Client: The target is fungal cofilin: MKTIVVEKSGSEADYSVFEQLLPEQEPRYAVYDFEYDSGEGKRKKICFYSWSPDDAPTRAKMVYASSKSDFRNSLGGSIHAEIQGTDRAEIDYDTVLAKVSKGTAGR

The starting nanobody is: QVQLVESGGGLVQPGGSLRLSCAASGSTLSNKLMGWYRQAPGKQRELVAHIFGGALINYADSVKGRFTISRDNAKNTVYLQMNSLKPEDTAVYYCNEAKGFIFDLDGREYALYGSWGQGTQVTVSS

Predicted structure:
Amino acid sequence: MKTIVVEKSGSEADYSVFEQLLPEQEPRYAVYDFEYDSGEGKRKKICFYSWSPDDAPTRAKMVYASSKSDFRNSLGGSIHAEIQGTDRAEIDYDTVLAKVSKGTAGR
Amino acid sequence: QVQLVESGGGLVQPGGSLRLSCAASGSTLSNKLMGWYRQAPGKQRELVAHIFGGALINYADSVKGRFTISRDNAKNTVYLQMNSLKPEDTAVYYCNEAKGFIFDLDGREYALYGSWGQGTQVTVSS
């Protein structure tokens, strides 16, 4: 059993804990309240993730892809961004930051 | 800093009802990933229900059809209406703002939590 230590605070450190819970070889959906510093204060944006890692079995990836629309609709409104991830680079903090902060004009 | 205060617990007979309240100070609860959780003696804390924005996210199978989570943005409060209570619902109930959830197609696997309050005791006993 691994104990998750949350004594190190910070938006990127908290996100890293979330990211590590996504398995390398299995698809998942996720929702995360993504936090970042806009230069004018902390911002939070709710992100929906379709995690479909390259190393996951093809049948599992197909089932998750076909279920995605119904699952997303069951969550309701208020999703700011939708993230498709097939490897860690596509879901790392800086990549998601670029997506959620785009078009906010320093907001 | 956000402070969450649970209330509304008590002693009730099987088949009875209670409404729990989770009032927030220091932040608004609208558009937050809020949930009710419970911990019975000797057991791990478990999810009871989530609410996200104005939409229902999930109920634990053991409470579906009996419990209803709701939000009143004007009062900055999240509620858990508990009907048809059973002895196995006996626990301390907590509310929390989650930072994230991870799902598979069989159910919810993980939540990342904020700070926990002291909770409110619910006891269902004949």

Where do they meet?

Consultant: On cofilin's strand from Arg28 to Asp33 and the surrounding helices. The binder's CDR3 pairs with that strand through backbone hydrogen bonds, with CDR1 and CDR2 alongside. Numbering is sequential along each chain. All structures and outcomes here are computed, not measured.

Client: In CDR3, Gly100 grazes target Val31 and Tyr32, while Ile102 rests against target Phe18, Leu21, Leu22 and Arg28. Is Gly100Thr/Ile102Arg likely to reinforce the interaction?

Consultant: No, it is predicted to undermine it badly, and no reliable pose emerges. Threonine may crowd the strand, and arginine brings charge to a greasy patch, but their effects can't be separated.

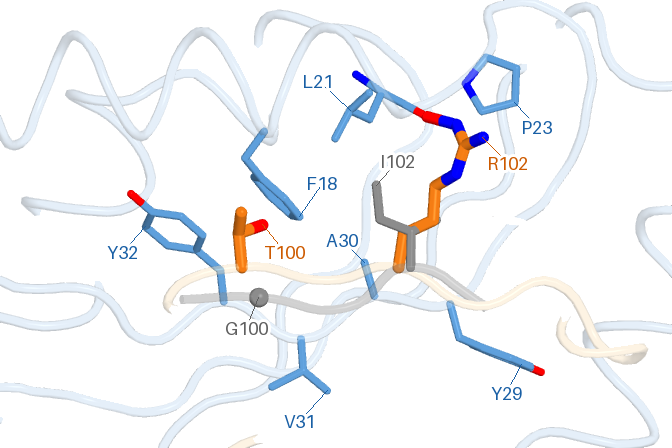
Gly100Thr/Ile102Arg near target Phe18, Leu21 and Tyr32, with old side chains gray, new ones orange and target residues blue. Dashes in these pictures mark polar contacts in a single prediction; some don't hold up in repeat predictions, and the text doesn't count them.

Client: Phe103 bonds to target Tyr29 through its backbone and lies against that residue and target Phe71. Is Gly100Val/Phe103Ile stronger than the best design so far?

Consultant: No, it is predicted to be far weaker, again without a trustworthy pose. Both failing mutants put a beta-branched residue at 100, which makes that position a suspect.

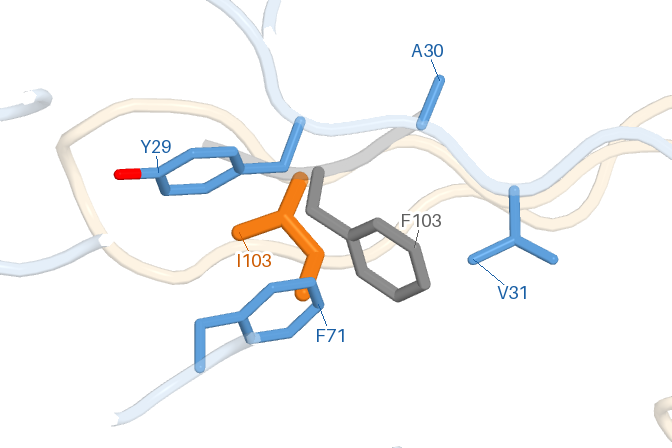
Phe103Ile beside target Tyr29 and Phe71.

Client: Glu109 in CDR3 has no stable contact. Should I worry about Glu109Arg?

Consultant: No, predicted binding hardly moves. Arginine finds no partner either, which probably explains why reversing the charge matters little.

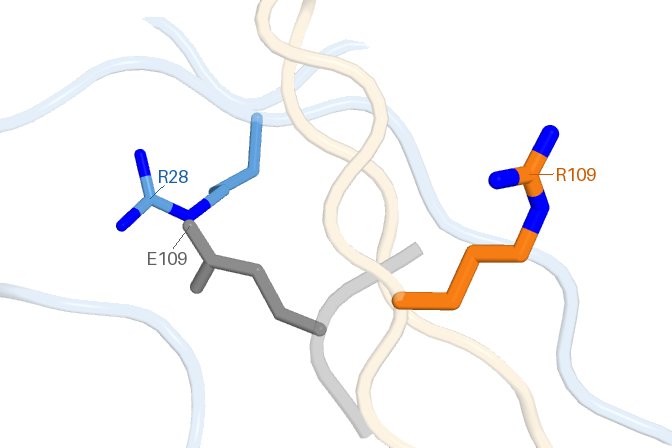
Glu109Arg with target Arg28.

Client: Phe52 in CDR2 touches target Ile46 and Ile79, while Tyr110 in CDR3 has no regular partner. Does Phe52Tyr/Tyr110Phe reinforce the interaction?

Consultant: No, the prediction leaves it much as it is. Tyr52 meets target Val31 and Leu75 instead, apparently an even trade of hydrophobic partners. Phe110 stays free, and binder Arg108 nears the similarly charged target Arg28.

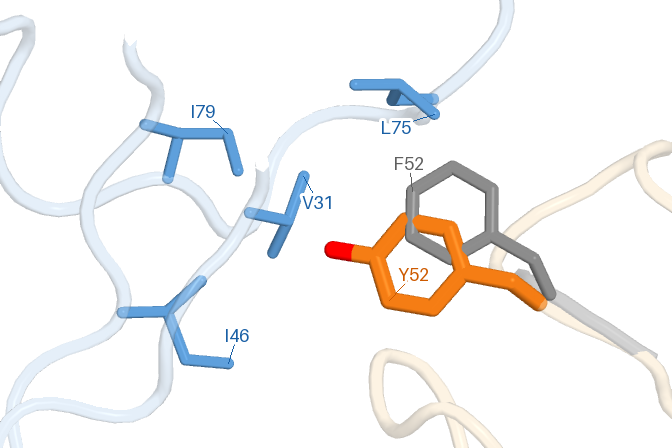
Phe52Tyr among target Val31, Ile46, Leu75 and Ile79, with the old binder overlaid on the new pose.

Client: Ile57 in CDR2 makes no lasting contact. Is the Ile57Val mutant stronger?

Consultant: No, it is modelled as equivalent. Valine also stays clear of cofilin, and binder Phe52 leaves target Ile46 at no evident cost.

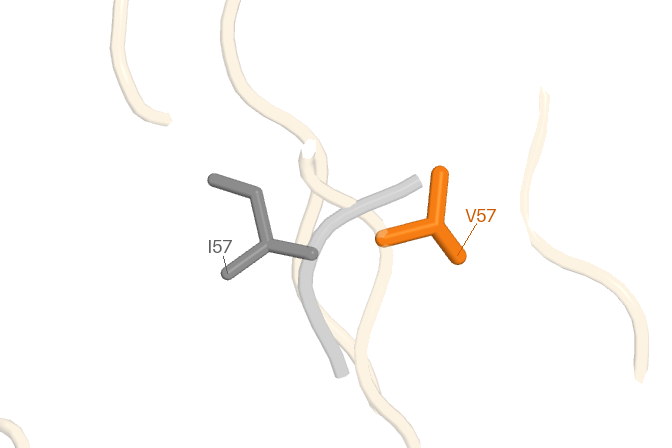
Ile57Val, with the old binder overlaid on the new pose and no target residue near enough to draw.

Client: Leu33 in CDR1 leans on target Val31, which Gly100 only brushes. Could Leu33Met/Gly100Ala wreck binding?

Consultant: No, expected binding is about the same. Met33 adds target Asp33, and Ala100 settles against target Phe18 and Tyr32, so a methyl seems to fit. Possibly offsetting this, binder Asn31 loses its hydrogen bond to target Ser78, and binder Lys99 its salt bridge to target Asp14.

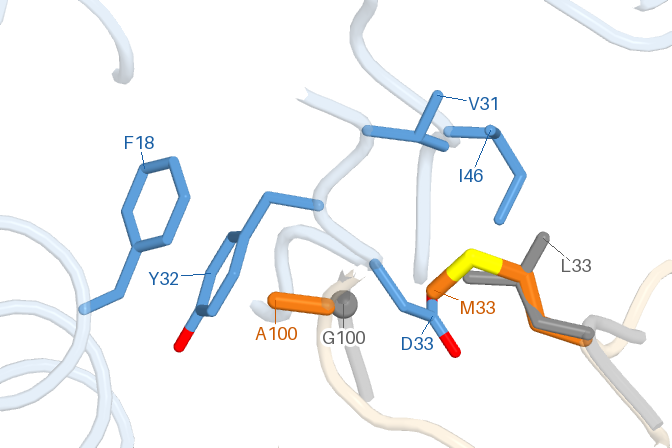
Leu33Met/Gly100Ala with target Phe18, Val31, Tyr32 and Asp33.

Client: Leu56 in CDR2 skims target Ser74, and Phe101 in CDR3 bonds backbone to backbone with target Val31. Is Leu56Tyr/Phe101Asn likely to reinforce things?

Consultant: No, little change is predicted. Tyr56 reaches target Leu75, while binder Leu33 and Leu112 lose target Val31 and Val17, respectively. Asn101 keeps the backbone bond, which suggests the main chain does the work there.

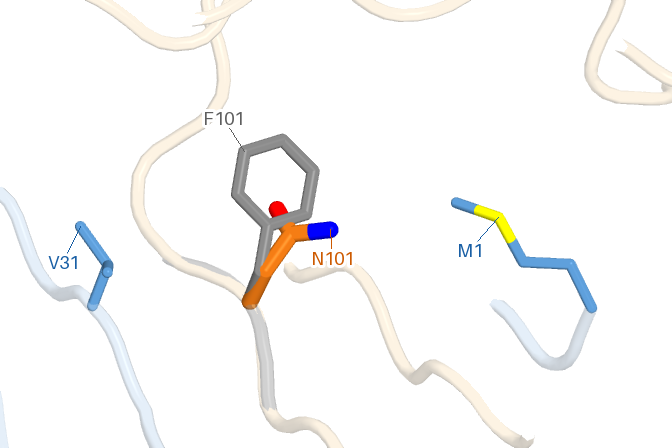
Phe101Asn with target Met1 and Val31.

Client: Is Gly100Val alone, replacing that light touch on the strand, stronger?

Consultant: No, it is predicted to be weaker. Valine presses on target Phe18 and Tyr32, and the pose moves. Binder Tyr113 picks up target Val17, but Leu112 loses target Val17 and Phe18, and Leu33 loses target Val31. The space probably admits alanine but not a branched side chain.

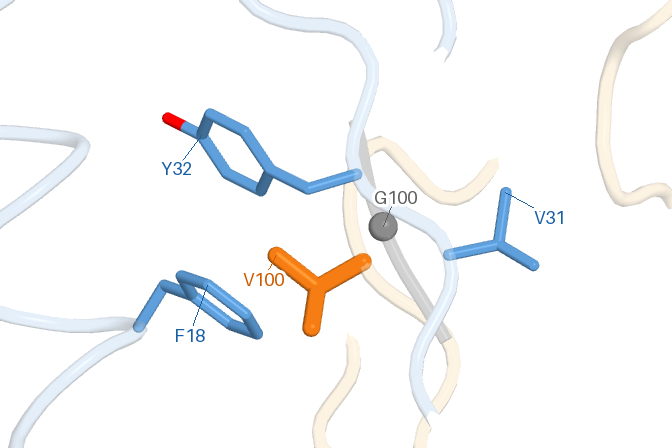
Gly100Val against target Phe18, Val31 and Tyr32.

Client: Should I worry about Phe103Tyr, given that ring's contacts with target Tyr29 and Phe71?

Consultant: No, modelled binding holds level. Tyrosine stops packing against target Tyr29 but keeps the backbone bond and target Phe71, which seems sufficient.

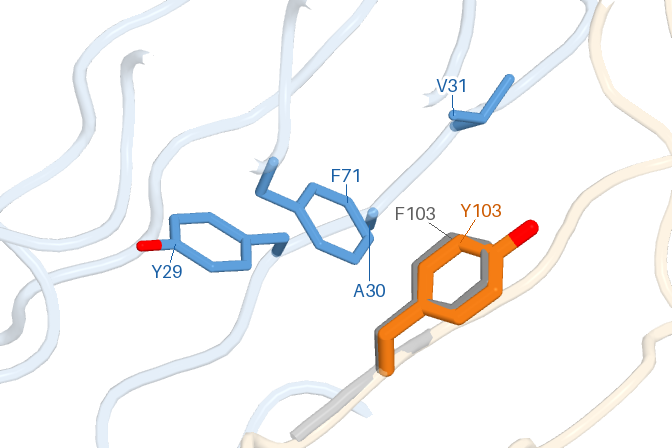
Phe103Tyr near target Tyr29 and Phe71.

Client: Does Ile102Leu, in the patch around target Phe18, reinforce the interaction?

Consultant: No, it is predicted to stay as it is. Leucine gives up target Arg28 but keeps target Phe18, Leu21 and Leu22, presumably the contacts that count.

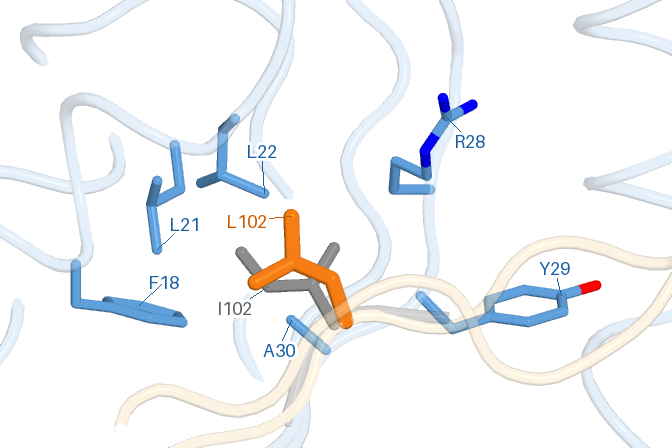
Ile102Leu among target Phe18, Leu21, Leu22 and Arg28.

Client: Leu112 in CDR3 covers target Val17, Phe18 and Leu21, and Phe103 still lies by target Tyr29 and Phe71. Is Phe103Ser/Leu112Phe stronger?

Consultant: No, the two are computed to be equivalent. Phe112 covers the same residues, and Ser103 retains the backbone bond and target Phe71, though binder Leu33 slips off target Val31. A ring at 103 appears dispensable, at least in this pairing.

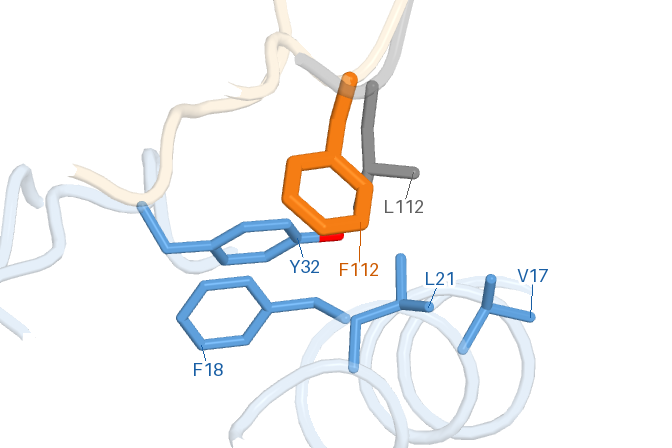
Leu112Phe beside target Val17, Phe18 and Leu21.

Client: Leu105 in CDR3 touches target Tyr29, Val63 and Tyr64, with a backbone hydrogen bond to the last. Should I fear Ile102Val/Leu105Gly, which also trims the side chain on target Phe18?

Consultant: No, predicted binding is about unchanged. Gly105 loses those contacts, and binder Leu33 and Leu112 shed some too. Val102 keeps its partners and adds target Ala30, while binder Tyr110 finds target Met1. Perhaps these compensate, or Leu105 contributes less than it appears to.

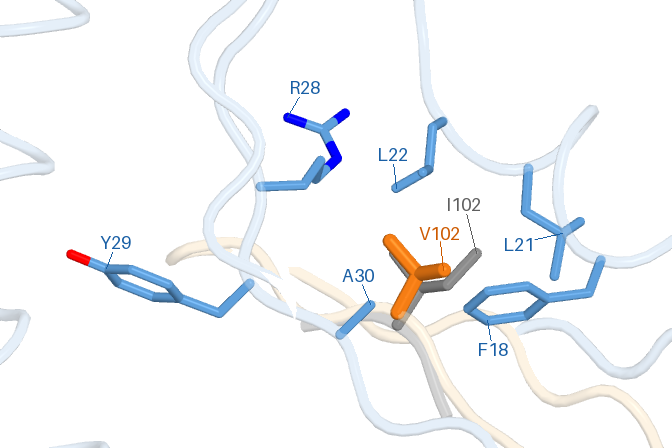
Ile102Val with target Phe18, Leu21, Leu22 and Ala30.

Client: Lys32 in CDR1 sits near a like charge, target Lys44. Does Lys32Tyr/Phe103Val, which also removes the ring beside target Phe71, reinforce the interaction?

Consultant: No, it is expected to stay similar, though the pose shifts and nearby contacts reshuffle. Tyr32 removes the repulsion but gains no partner. Val103 keeps target Phe71 and the backbone bond, adding another to target Tyr64. That tolerance points to Val100 as the likelier culprit in Gly100Val/Phe103Ile.

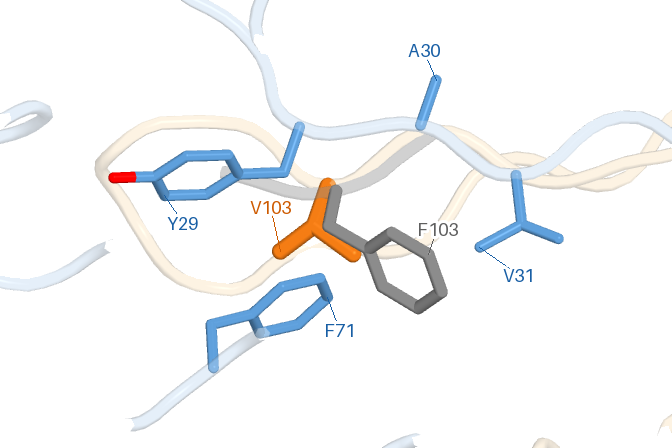
Phe103Val near target Tyr29 and Phe71.

Client: Gly54 in CDR2 has no steady partner, and Lys32 still faces target Lys44. Is Lys32Arg/Gly54Asn stronger?

Consultant: Yes, it is predicted to be stronger, and becomes the best design so far. Arg32 forms a salt bridge with target Asp33 and lies along target Lys44. Asn54 just brushes target Ser78, and binder Phe52 leaves target Ile46. Arginine's longer reach is a plausible cause, but neither edit is tested alone.

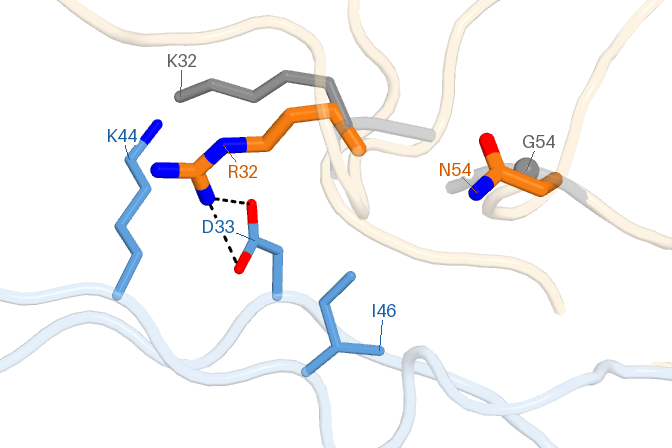
Lys32Arg/Gly54Asn with target Asp33, Lys44 and Ile46.

Client: In that design, Phe103 contacts target Tyr29, Ala30, Val31 and Phe71. Should I worry about adding Phe103Trp?

Consultant: No, it is predicted to enhance binding, so it is carried forward. Tryptophan keeps those partners and the backbone bond. Binder Leu33 gains target Ile46, Ile102 gains target Ala30, and Leu105 swaps target Val63 for Pro27. Smaller residues can suffice here, but the broader ring probably fills the space more fully.

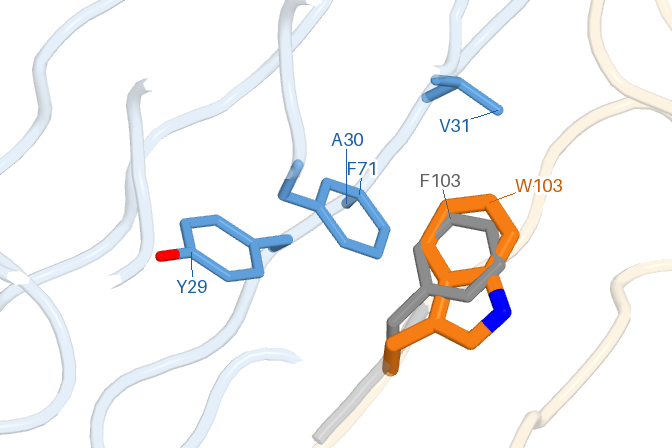
Phe103Trp against target Tyr29, Ala30, Val31 and Phe71.

Client: Ile102 now touches target Ala30 as well as its original partners, and Glu109 remains free. Does Ile102Val/Glu109Val reinforce the interaction?

Consultant: No, it is predicted to undermine it. Val102 keeps the same partners and Val109 has none. Binder Leu105 loses target Pro27, and Leu112 trades target Tyr32 for Val17. These contacts don't clearly explain the drop, and neither edit can be singled out.

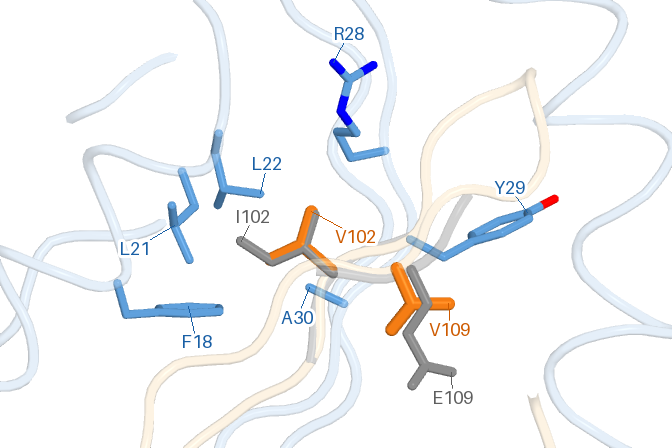
Ile102Val/Glu109Val with target Phe18, Leu21, Leu22 and Arg28.

Client: Which design comes out best overall?

Consultant: The one carrying Lys32Arg/Gly54Asn/Phe103Trp: QVQLVESGGGLVQPGGSLRLSCAASGSTLSNRLMGWYRQAPGKQRELVAHIFGNALINYADSVKGRFTISRDNAKNTVYLQMNSLKPEDTAVYYCNEAKGFIWDLDGREYALYGSWGQGTQVTVSS

It is predicted to bind far better than the start, with moderate confidence in the modelled interface.

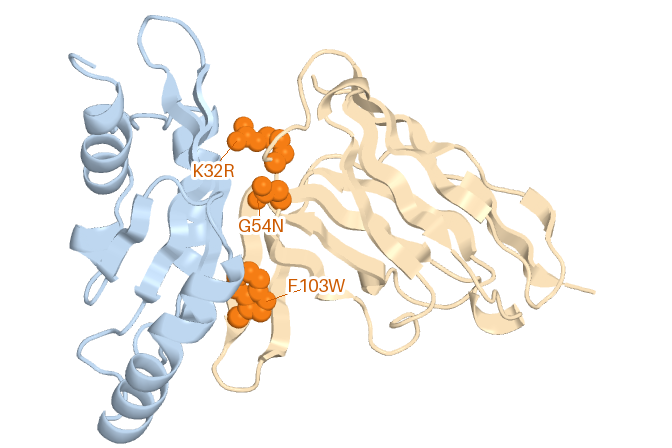
The final complex, with cofilin pale blue, the binder pale orange and the changed side chains as orange spheres.

Client: So what does this target want from a binder?

Consultant: The predictions favor a CDR3 whose backbone at 99, 101 and 103 pairs with target Asp33, Val31 and Tyr29. They favor glycine or alanine at 100, isoleucine or leucine at 102, and a hydrophobic residue at 112, the last two covering target Phe18 and Leu21. Position 103 is permissive, but tryptophan against target Phe71 fares best.

Around that core, the best design pairs Arg32 with target Asp33, Glu97 with target Lys44 and Lys99 with target Asp14, while Asn54 makes a backbone hydrogen bond to target Ser78. Edits at 57 and 110 appear to offer little. Avoid branching at 100 and, less certainly, charge at 102 or valines at both 102 and 109.